Our target is the bacterial cation transport regulator ChaB.

Target sequence: MSYQSNRELPESVRDRLSETAQHFYRVAFNSAIQWYGEETKAHQIAWSAVRNQAVSLNSAIVEVL

Starting antibody Fv, numbered sequentially along each chain: VH: QVQLVQSGAEVKKPGSSVKVSCKASGGSISNDKLSWVRQAPGQGLEWMGWIIVSEDLTNYAQKFQGRVIITADESSNTAYMELNSLKSEDTAVYYCAKETPVTNEVTGKTTPGLITIWGQGTMVTVSS VL: DIVLTQTPLSLPVSLGDQASISCRSSQSVLPDDDFTYLHWYLQKPGQSPKLLIYKISNRFSGVPDRFSGSGSGTDFTLKISRVEAEDLGVYFCSQDVFFTSITFGAGTKLELK

The predicted pose of the binder on its target:
Amino acid sequence: MSYQSNRELPESVRDRLSETAQHFYRVAFNSAIQWYGEETKAHQIAWSAVRNQAVSLNSAIVEVL
Amino acid sequence: QVQLVQSGAEVKKPGSSVKVSCKASGGSISNDKLSWVRQAPGQGLEWMGWIIVSEDLTNYAQKFQGRVIITADESSNTAYMELNSLKSEDTAVYYCAKETPVTNEVTGKTTPGLITIWGQGTMVTVSS
Amino acid sequence: DIVLTQTPLSLPVSLGDQASISCRSSQSVLPDDDFTYLHWYLQKPGQSPKLLIYKISNRFSGVPDRFSGSGSGTDFTLKISRVEAEDLGVYFCSQDVFFTSITFGAGTKLELK
Repeated sequence: MSYQSNRELPESVRDRLSETAQHFYRVAFNSAIQWYGEETKAHQIAWSAVRNQAVSLNSAIVEVL
Repeated sequence: QVQLVQSGAEVKKPGSSVKVSCKASGGSISNDKLSWVRQAPGQGLEWMGWIIVSEDLTNYAQKFQGRVIITADESSNTAYMELNSLKSEDTAVYYCAKETPVTNEVTGKTTPGLITIWGQGTMVTVSS
Repeated sequence: DIVLTQTPLSLPVSLGDQASISCRSSQSVLPDDDFTYLHWYLQKPGQSPKLLIYKISNRFSGVPDRFSGSGSGTDFTLKISRVEAEDLGVYFCSQDVFFTSITFGAGTKLELK
């Protein structure tokens, strides 16, 4: 299962992230679900990836964590 | 077998820019991360950033944020790294490198995101 | 930022010796963690780096079984049971945080005495 657009993301993700961060989240999630096969784990991995990006590169990717 | 072939060596003056190309053959660059890594003479490896070509999604190391631009052209199967405001410290060999998943032959377990394919490197020299 | 500290920076050996290279990370890597990974690369003189060991202890395809990786937490080791001439070069450890960043150690040069 994967997300083909930001609009398909859960409202809880969409409400907390900018469009750019949503794009990053979606791609990270789709990669994680392909390899690990568990939605709860893939969401956790995608959130961790977004959080680590904000720390490393650009706070504009992450609005609220 | 995928191969990454980079553009030729360049000599640049301080304050200018360089754009290095990385063309893939024998496979697409689209679905995995393609990274740029540099190595100053006699020094270690330094990751600069990656791109996911099909998503046009980039991520840059903090040191290079604002100076590096990584792009790609799917139609030519070529990635590019542009480094601006060059300084003598930017003298290095620049590598493109492709990430692939790797499956352990015994366990069947797949590890995503491993750099398994490297270009030959492009020497960029920045001098007066 | 993650910092990887390799020791020694230079490792002189005779052919047939056992060699051991250390990598210490400023950030923990757990064996069952699917988020962060610790890898080893070999760069022979005049060549691009090549993947040697991934996820602490897994040999990449074509890597001889004289190479082994181990470690947990922040401390990791690459061992070569019997050094051959083709093993000479610079060894880098690398820590990859899934879908974010990559860090390399400074390298350990394996060279003849």

None of these binders has been made or assayed, so every structure and binding effect is a computed prediction.

## Mutant 1

Heavy P112D, in CDR-H3, is expected to lower affinity for the target. Neither the starting design, our first reference, nor the mutant settles into a reliable pose, so contacts cannot tell us why.

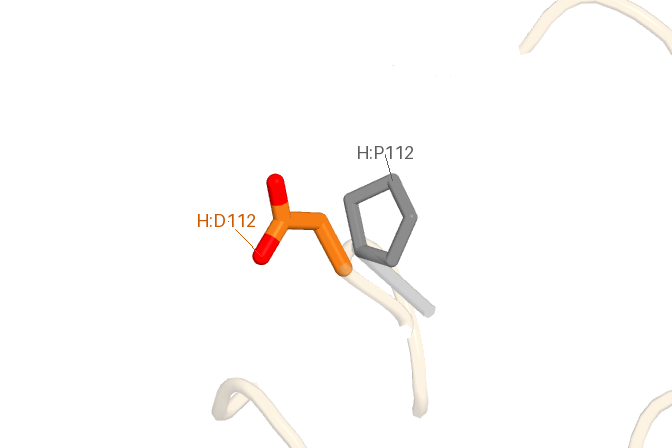
Heavy P112D, with the old binder overlaid on the new pose: old side chains are gray, new ones orange and target residues blue, though none is near enough here. In every panel, a dashed line is a polar contact in that particular model; only those that persist from model to model count as bonds in the text.

## Mutant 2

Heavy L57D, in CDR-H2, is predicted to reduce affinity compared with the reference. A greasy side chain becomes charged, but again we have no trustworthy pose to interpret.

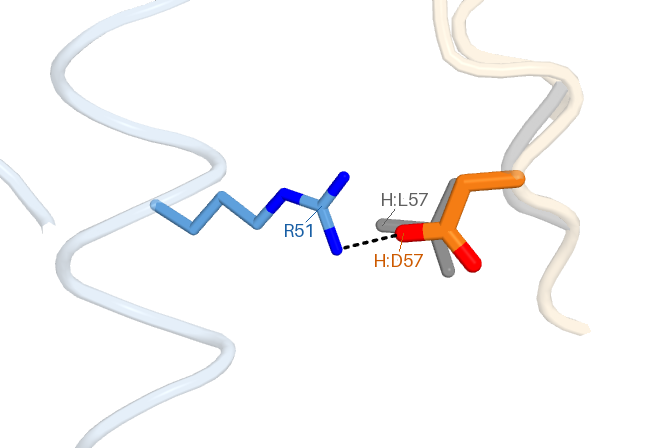
Heavy L57D near target R51, with the old binder overlaid on the new pose.

## Mutant 3

In the heavy S28T/light I102T mutant, predicted recognition of the target improves. The model now finds a credible pose, yet neither threonine, in CDR-H1 or CDR-L3, holds a steady contact with ChaB. The effect may be indirect, and we cannot divide the credit. We carry both forward.

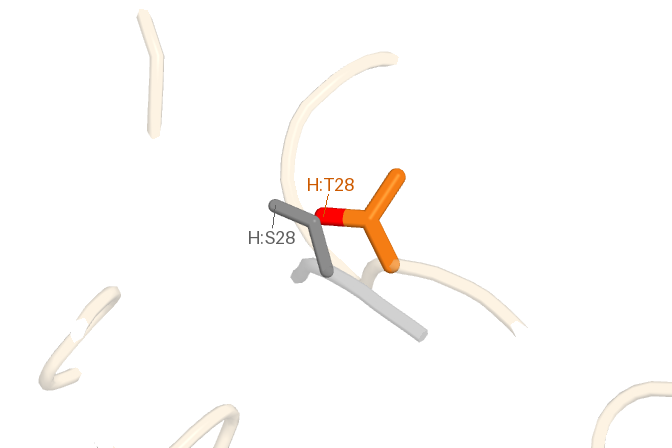
Heavy S28T, with no target residue in range.

## Mutant 4

Introduced into the reference, light L30D produces a predicted loss in binding. This CDR-L1 position has no lasting target contact before or after. Light F99 even gains packing against target S31, so the contacts leave the loss unexplained.

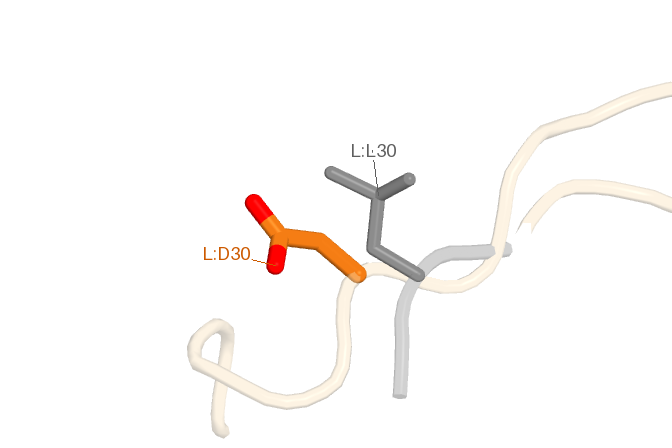
Light L30D, with no target residue nearby.

## Mutant 5

Our model suggests that heavy L57E severely hinders recognition. In the reference, the leucine rests against target F24 and V27; with glutamate, the pose becomes uncertain. Both acidic substitutions have now fared worse here, plausibly because this nonpolar patch cannot compensate a charge for losing its water.

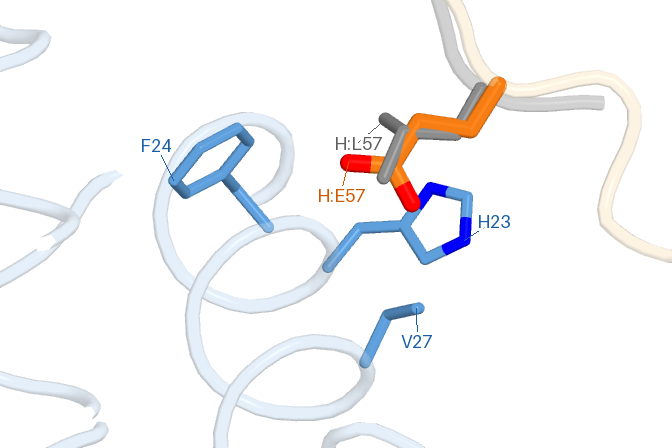
Heavy L57E overlaid on the earlier pose, beside target H23, F24 and V27.

## Mutant 6

Judged against the reference, heavy G113P confers improved binding in the model. The glycine makes no steady contact, whereas proline lies against target W35, and light F98 gains packing with target Y36. Proline probably offers the indole a nonpolar surface while stiffening CDR-H3. This becomes our reference.

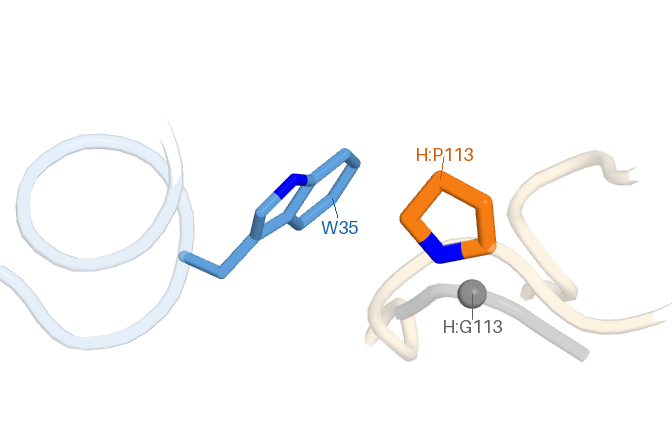
Heavy G113P beside target W35.

## Mutant 7

Heavy N59Q/P101L with light Y37F/F99Y is expected to lower affinity sharply. Heavy Q59 trades packing on target F24 for a hydrogen bond to target Q53. Light Y99 keeps its neighbors and adds a hydrogen bond to target S31.

But heavy L101 only grazes target W35, where proline sat snugly. Light F37 lacks the hydroxyl that bonded to target Y36, and light F98 loses that residue too. Losses around these aromatics may outweigh the gains, though no substitution is isolated.

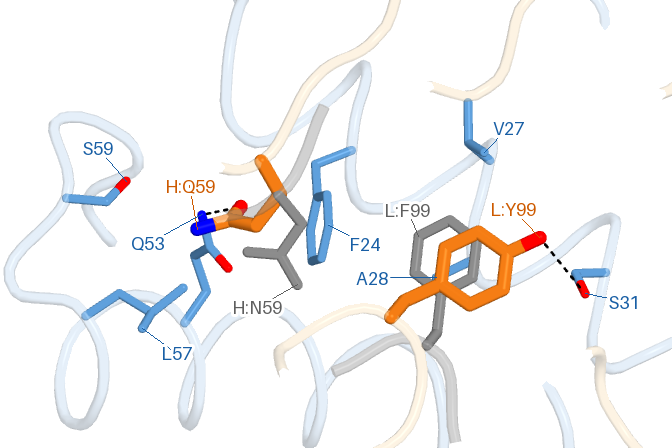
Light F99Y and heavy N59Q among target residues including F24, V27, S31 and Q53.

## Mutant 8

Light F35H/T100Y is predicted to roughly preserve affinity. Histidine in CDR-L1 meets target I45, as phenylalanine did. In CDR-L3, threonine only brushes target A49 and N52, while tyrosine lies along target N52, Q53 and S56, hydrogen-bonding to the N52 backbone and to S56. Extra contacts need not bring a net gain, and we keep the reference.

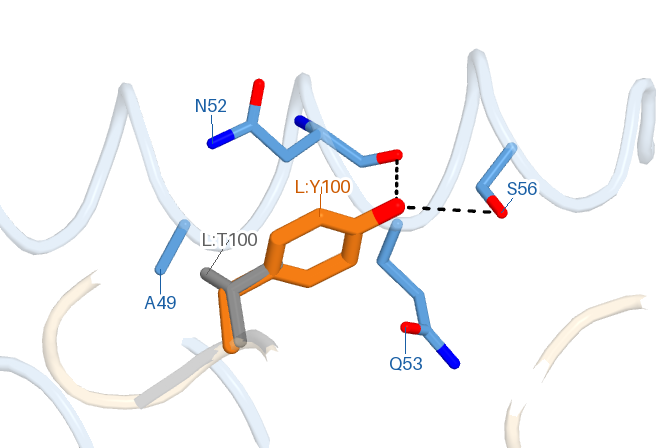
Light T100Y with target A49, N52, Q53 and S56.

## Mutant 9

In the heavy T110S mutant, predicted recognition is about equal to that of the reference. Removing the methyl group loosens this CDR-H3 residue's contact with target W35, apparently at little cost. Threonine stays for now.

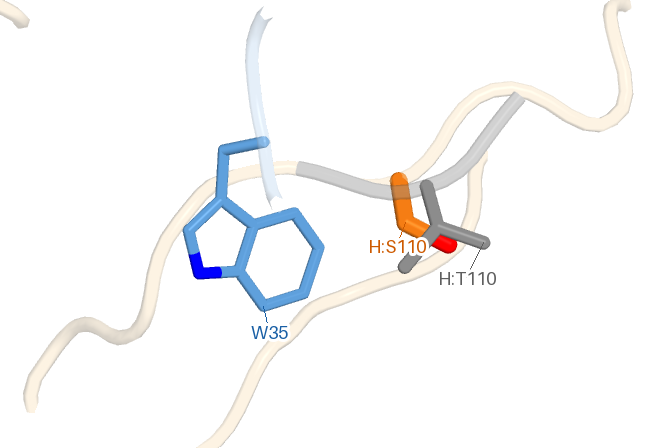
Heavy T110S beside target W35.

## Mutant 10

Introduced together, heavy N59H/P113M and light D34F/F98H produce a large predicted loss in binding. No reliable pose remains, so consider what is replaced. Heavy N59 and P113 touch target F24 and W35, respectively. Light D34 forms a salt bridge with target K41 and a backbone hydrogen bond to target Y36. Light F98 nestles among target S31, A32, W35, Y36 and I45, a largely nonpolar site that histidine may suit less well. Any of these changes could be responsible.

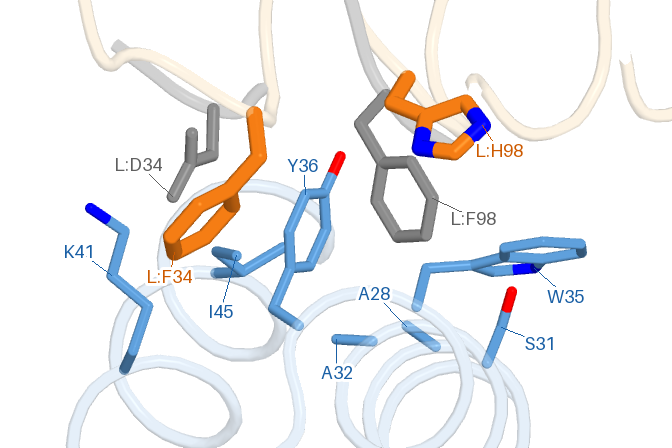
Light F98H and D34F overlaid on the earlier pose, near target residues including W35, Y36, K41 and I45.

## Mutant 11

Our model suggests that light T100E enhances recognition. Where threonine hardly reaches the target, glutamate lies against target A49 and N52 and hydrogen-bonds to S48, N52 and the A49 backbone. Its length and carboxylate seem well matched to these polar donors. We adopt it as the reference.

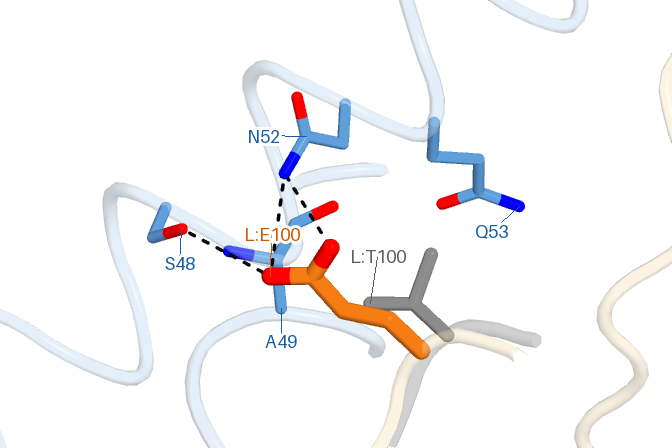
Light T100E with target S48, A49, N52 and Q53.

## Mutant 12

Judged against the reference, heavy V53P confers greatly diminished binding in the model. Neither residue steadily touches ChaB. Elsewhere, heavy P112 gains contact with target Y36, while light E100 loses its bond to the target A49 backbone. These shifts hardly explain so large a drop; proline may distort CDR-H2.

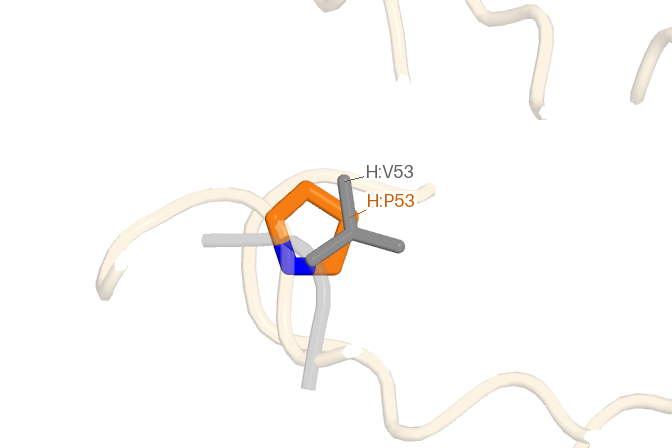
Heavy V53P, with no target residue in range.

## Mutant 13

Heavy P112L/P113S with light F35Y/F99P is expected to lower affinity drastically, and the pose becomes unreliable. In the reference, both heavy prolines lean on target W35, light F35 meets target K41 and I45, and light F99 covers target F24, V27, A28 and S31. Losing the prolines or that last aromatic ring could be costly, but we cannot separate the effects.

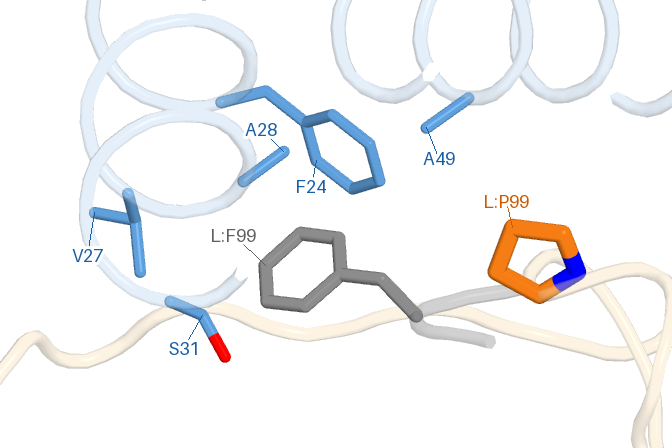
Light F99P overlaid on the earlier pose, with target F24, V27, A28, S31 and A49.

## Mutant 14

Heavy V53P/T110S is predicted to reduce affinity steeply. Position 53 still makes no steady contact, and heavy S110 lets go of target W35. Heavy N59, light F35 and light E100 also lose contacts with target F24, I45 and the A49 backbone, respectively. Since T110S alone was about neutral earlier and V53P alone was damaging, proline is the likelier cause.

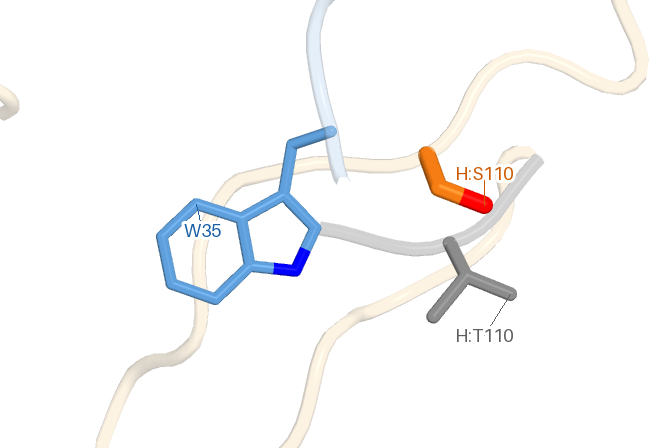
Heavy T110S, from the double mutant, with target W35.

## Mutant 15

In the heavy I29L/T110S and light D33N/F35I mutant, predicted recognition improves over the reference. Heavy L29 and light N33, like their predecessors, form no steady contacts, and heavy S110 stays against target W35. Light I35 keeps target I45 and exchanges K41 for Y36, a plausible fit for a branched hydrophobe. Heavy L57 gains target H23, though light E100 loses its bond to the target A49 backbone. The credit belongs to the set, and we carry all four forward.

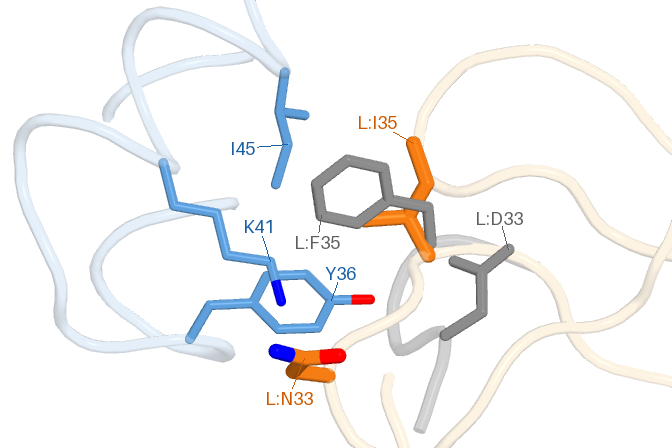
Light F35I and D33N with target Y36, K41 and I45.

## Mutant 16

Introduced into the reference, heavy W50F/P112G produces a large predicted loss in binding. Tryptophan in CDR-H2 reaches target F24, but the smaller phenylalanine falls short. Glycine only skims target W35, where proline fitted closely. Light E100 gains packing against target S48, yet losing cover on either aromatic may matter more. The reference stands.

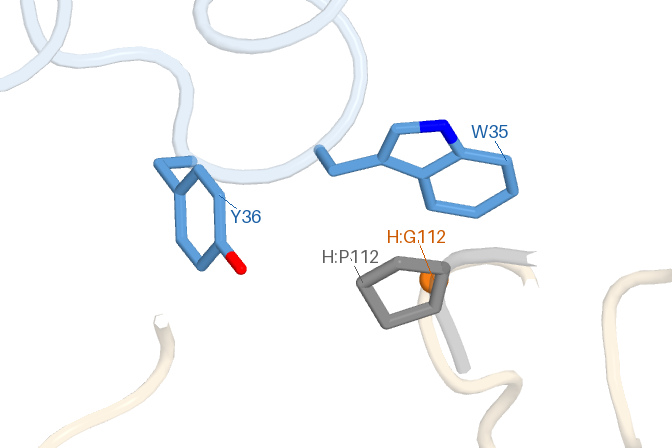
Heavy P112G with target W35 and Y36.

## What ChaB asks of a binder

Our best design is mutant 15, carrying heavy S28T/I29L/T110S/G113P and light D33N/F35I/T100E/I102T. It has a confidently modelled interface and is predicted to bind far better than the start.

Final sequence: VH: QVQLVQSGAEVKKPGSSVKVSCKASGGTLSNDKLSWVRQAPGQGLEWMGWIIVSEDLTNYAQKFQGRVIITADESSNTAYMELNSLKSEDTAVYYCAKETPVTNEVTGKSTPPLITIWGQGTMVTVSS VL: DIVLTQTPLSLPVSLGDQASISCRSSQSVLPDNDITYLHWYLQKPGQSPKLLIYKISNRFSGVPDRFSGSGSGTDFTLKISRVEAEDLGVYFCSQDVFFESTTFGAGTKLELK

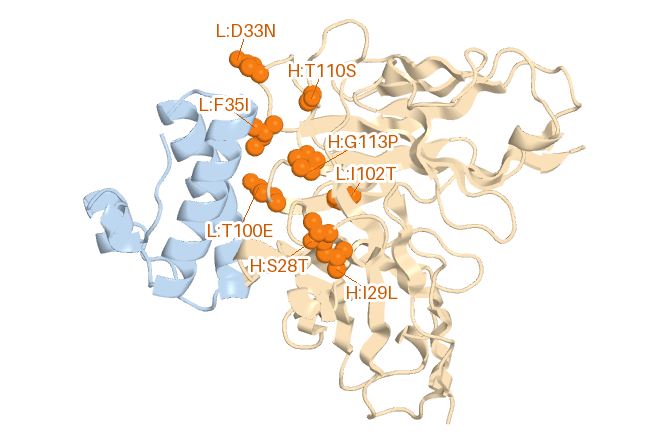
The final complex, with the target pale blue, the binder pale orange and side chains that differ from the start as orange spheres.

The predictions favor nonpolar cover for the target's aromatic residues. Heavy P101, P112 and P113 surround target W35, joined by heavy position 110, where serine or threonine serves. Heavy W50 and L57 and light F99 cover target F24, the latter two also reaching V27. Light F98 and I35 meet target Y36 and I45.

Polar side chains appear to belong where they find partners: light E100 by target S48 and N52, light Y37 by target Y36, heavy E55 by target H23, and heavy N59 by target Q53.

The predictions disfavor acids at heavy 57, aspartate at heavy 112 or light 30, and proline at heavy 53. They also caution against replacing the CDR-H3 prolines, heavy W50 or light F98 and F99, although that evidence comes mostly from combined substitutions.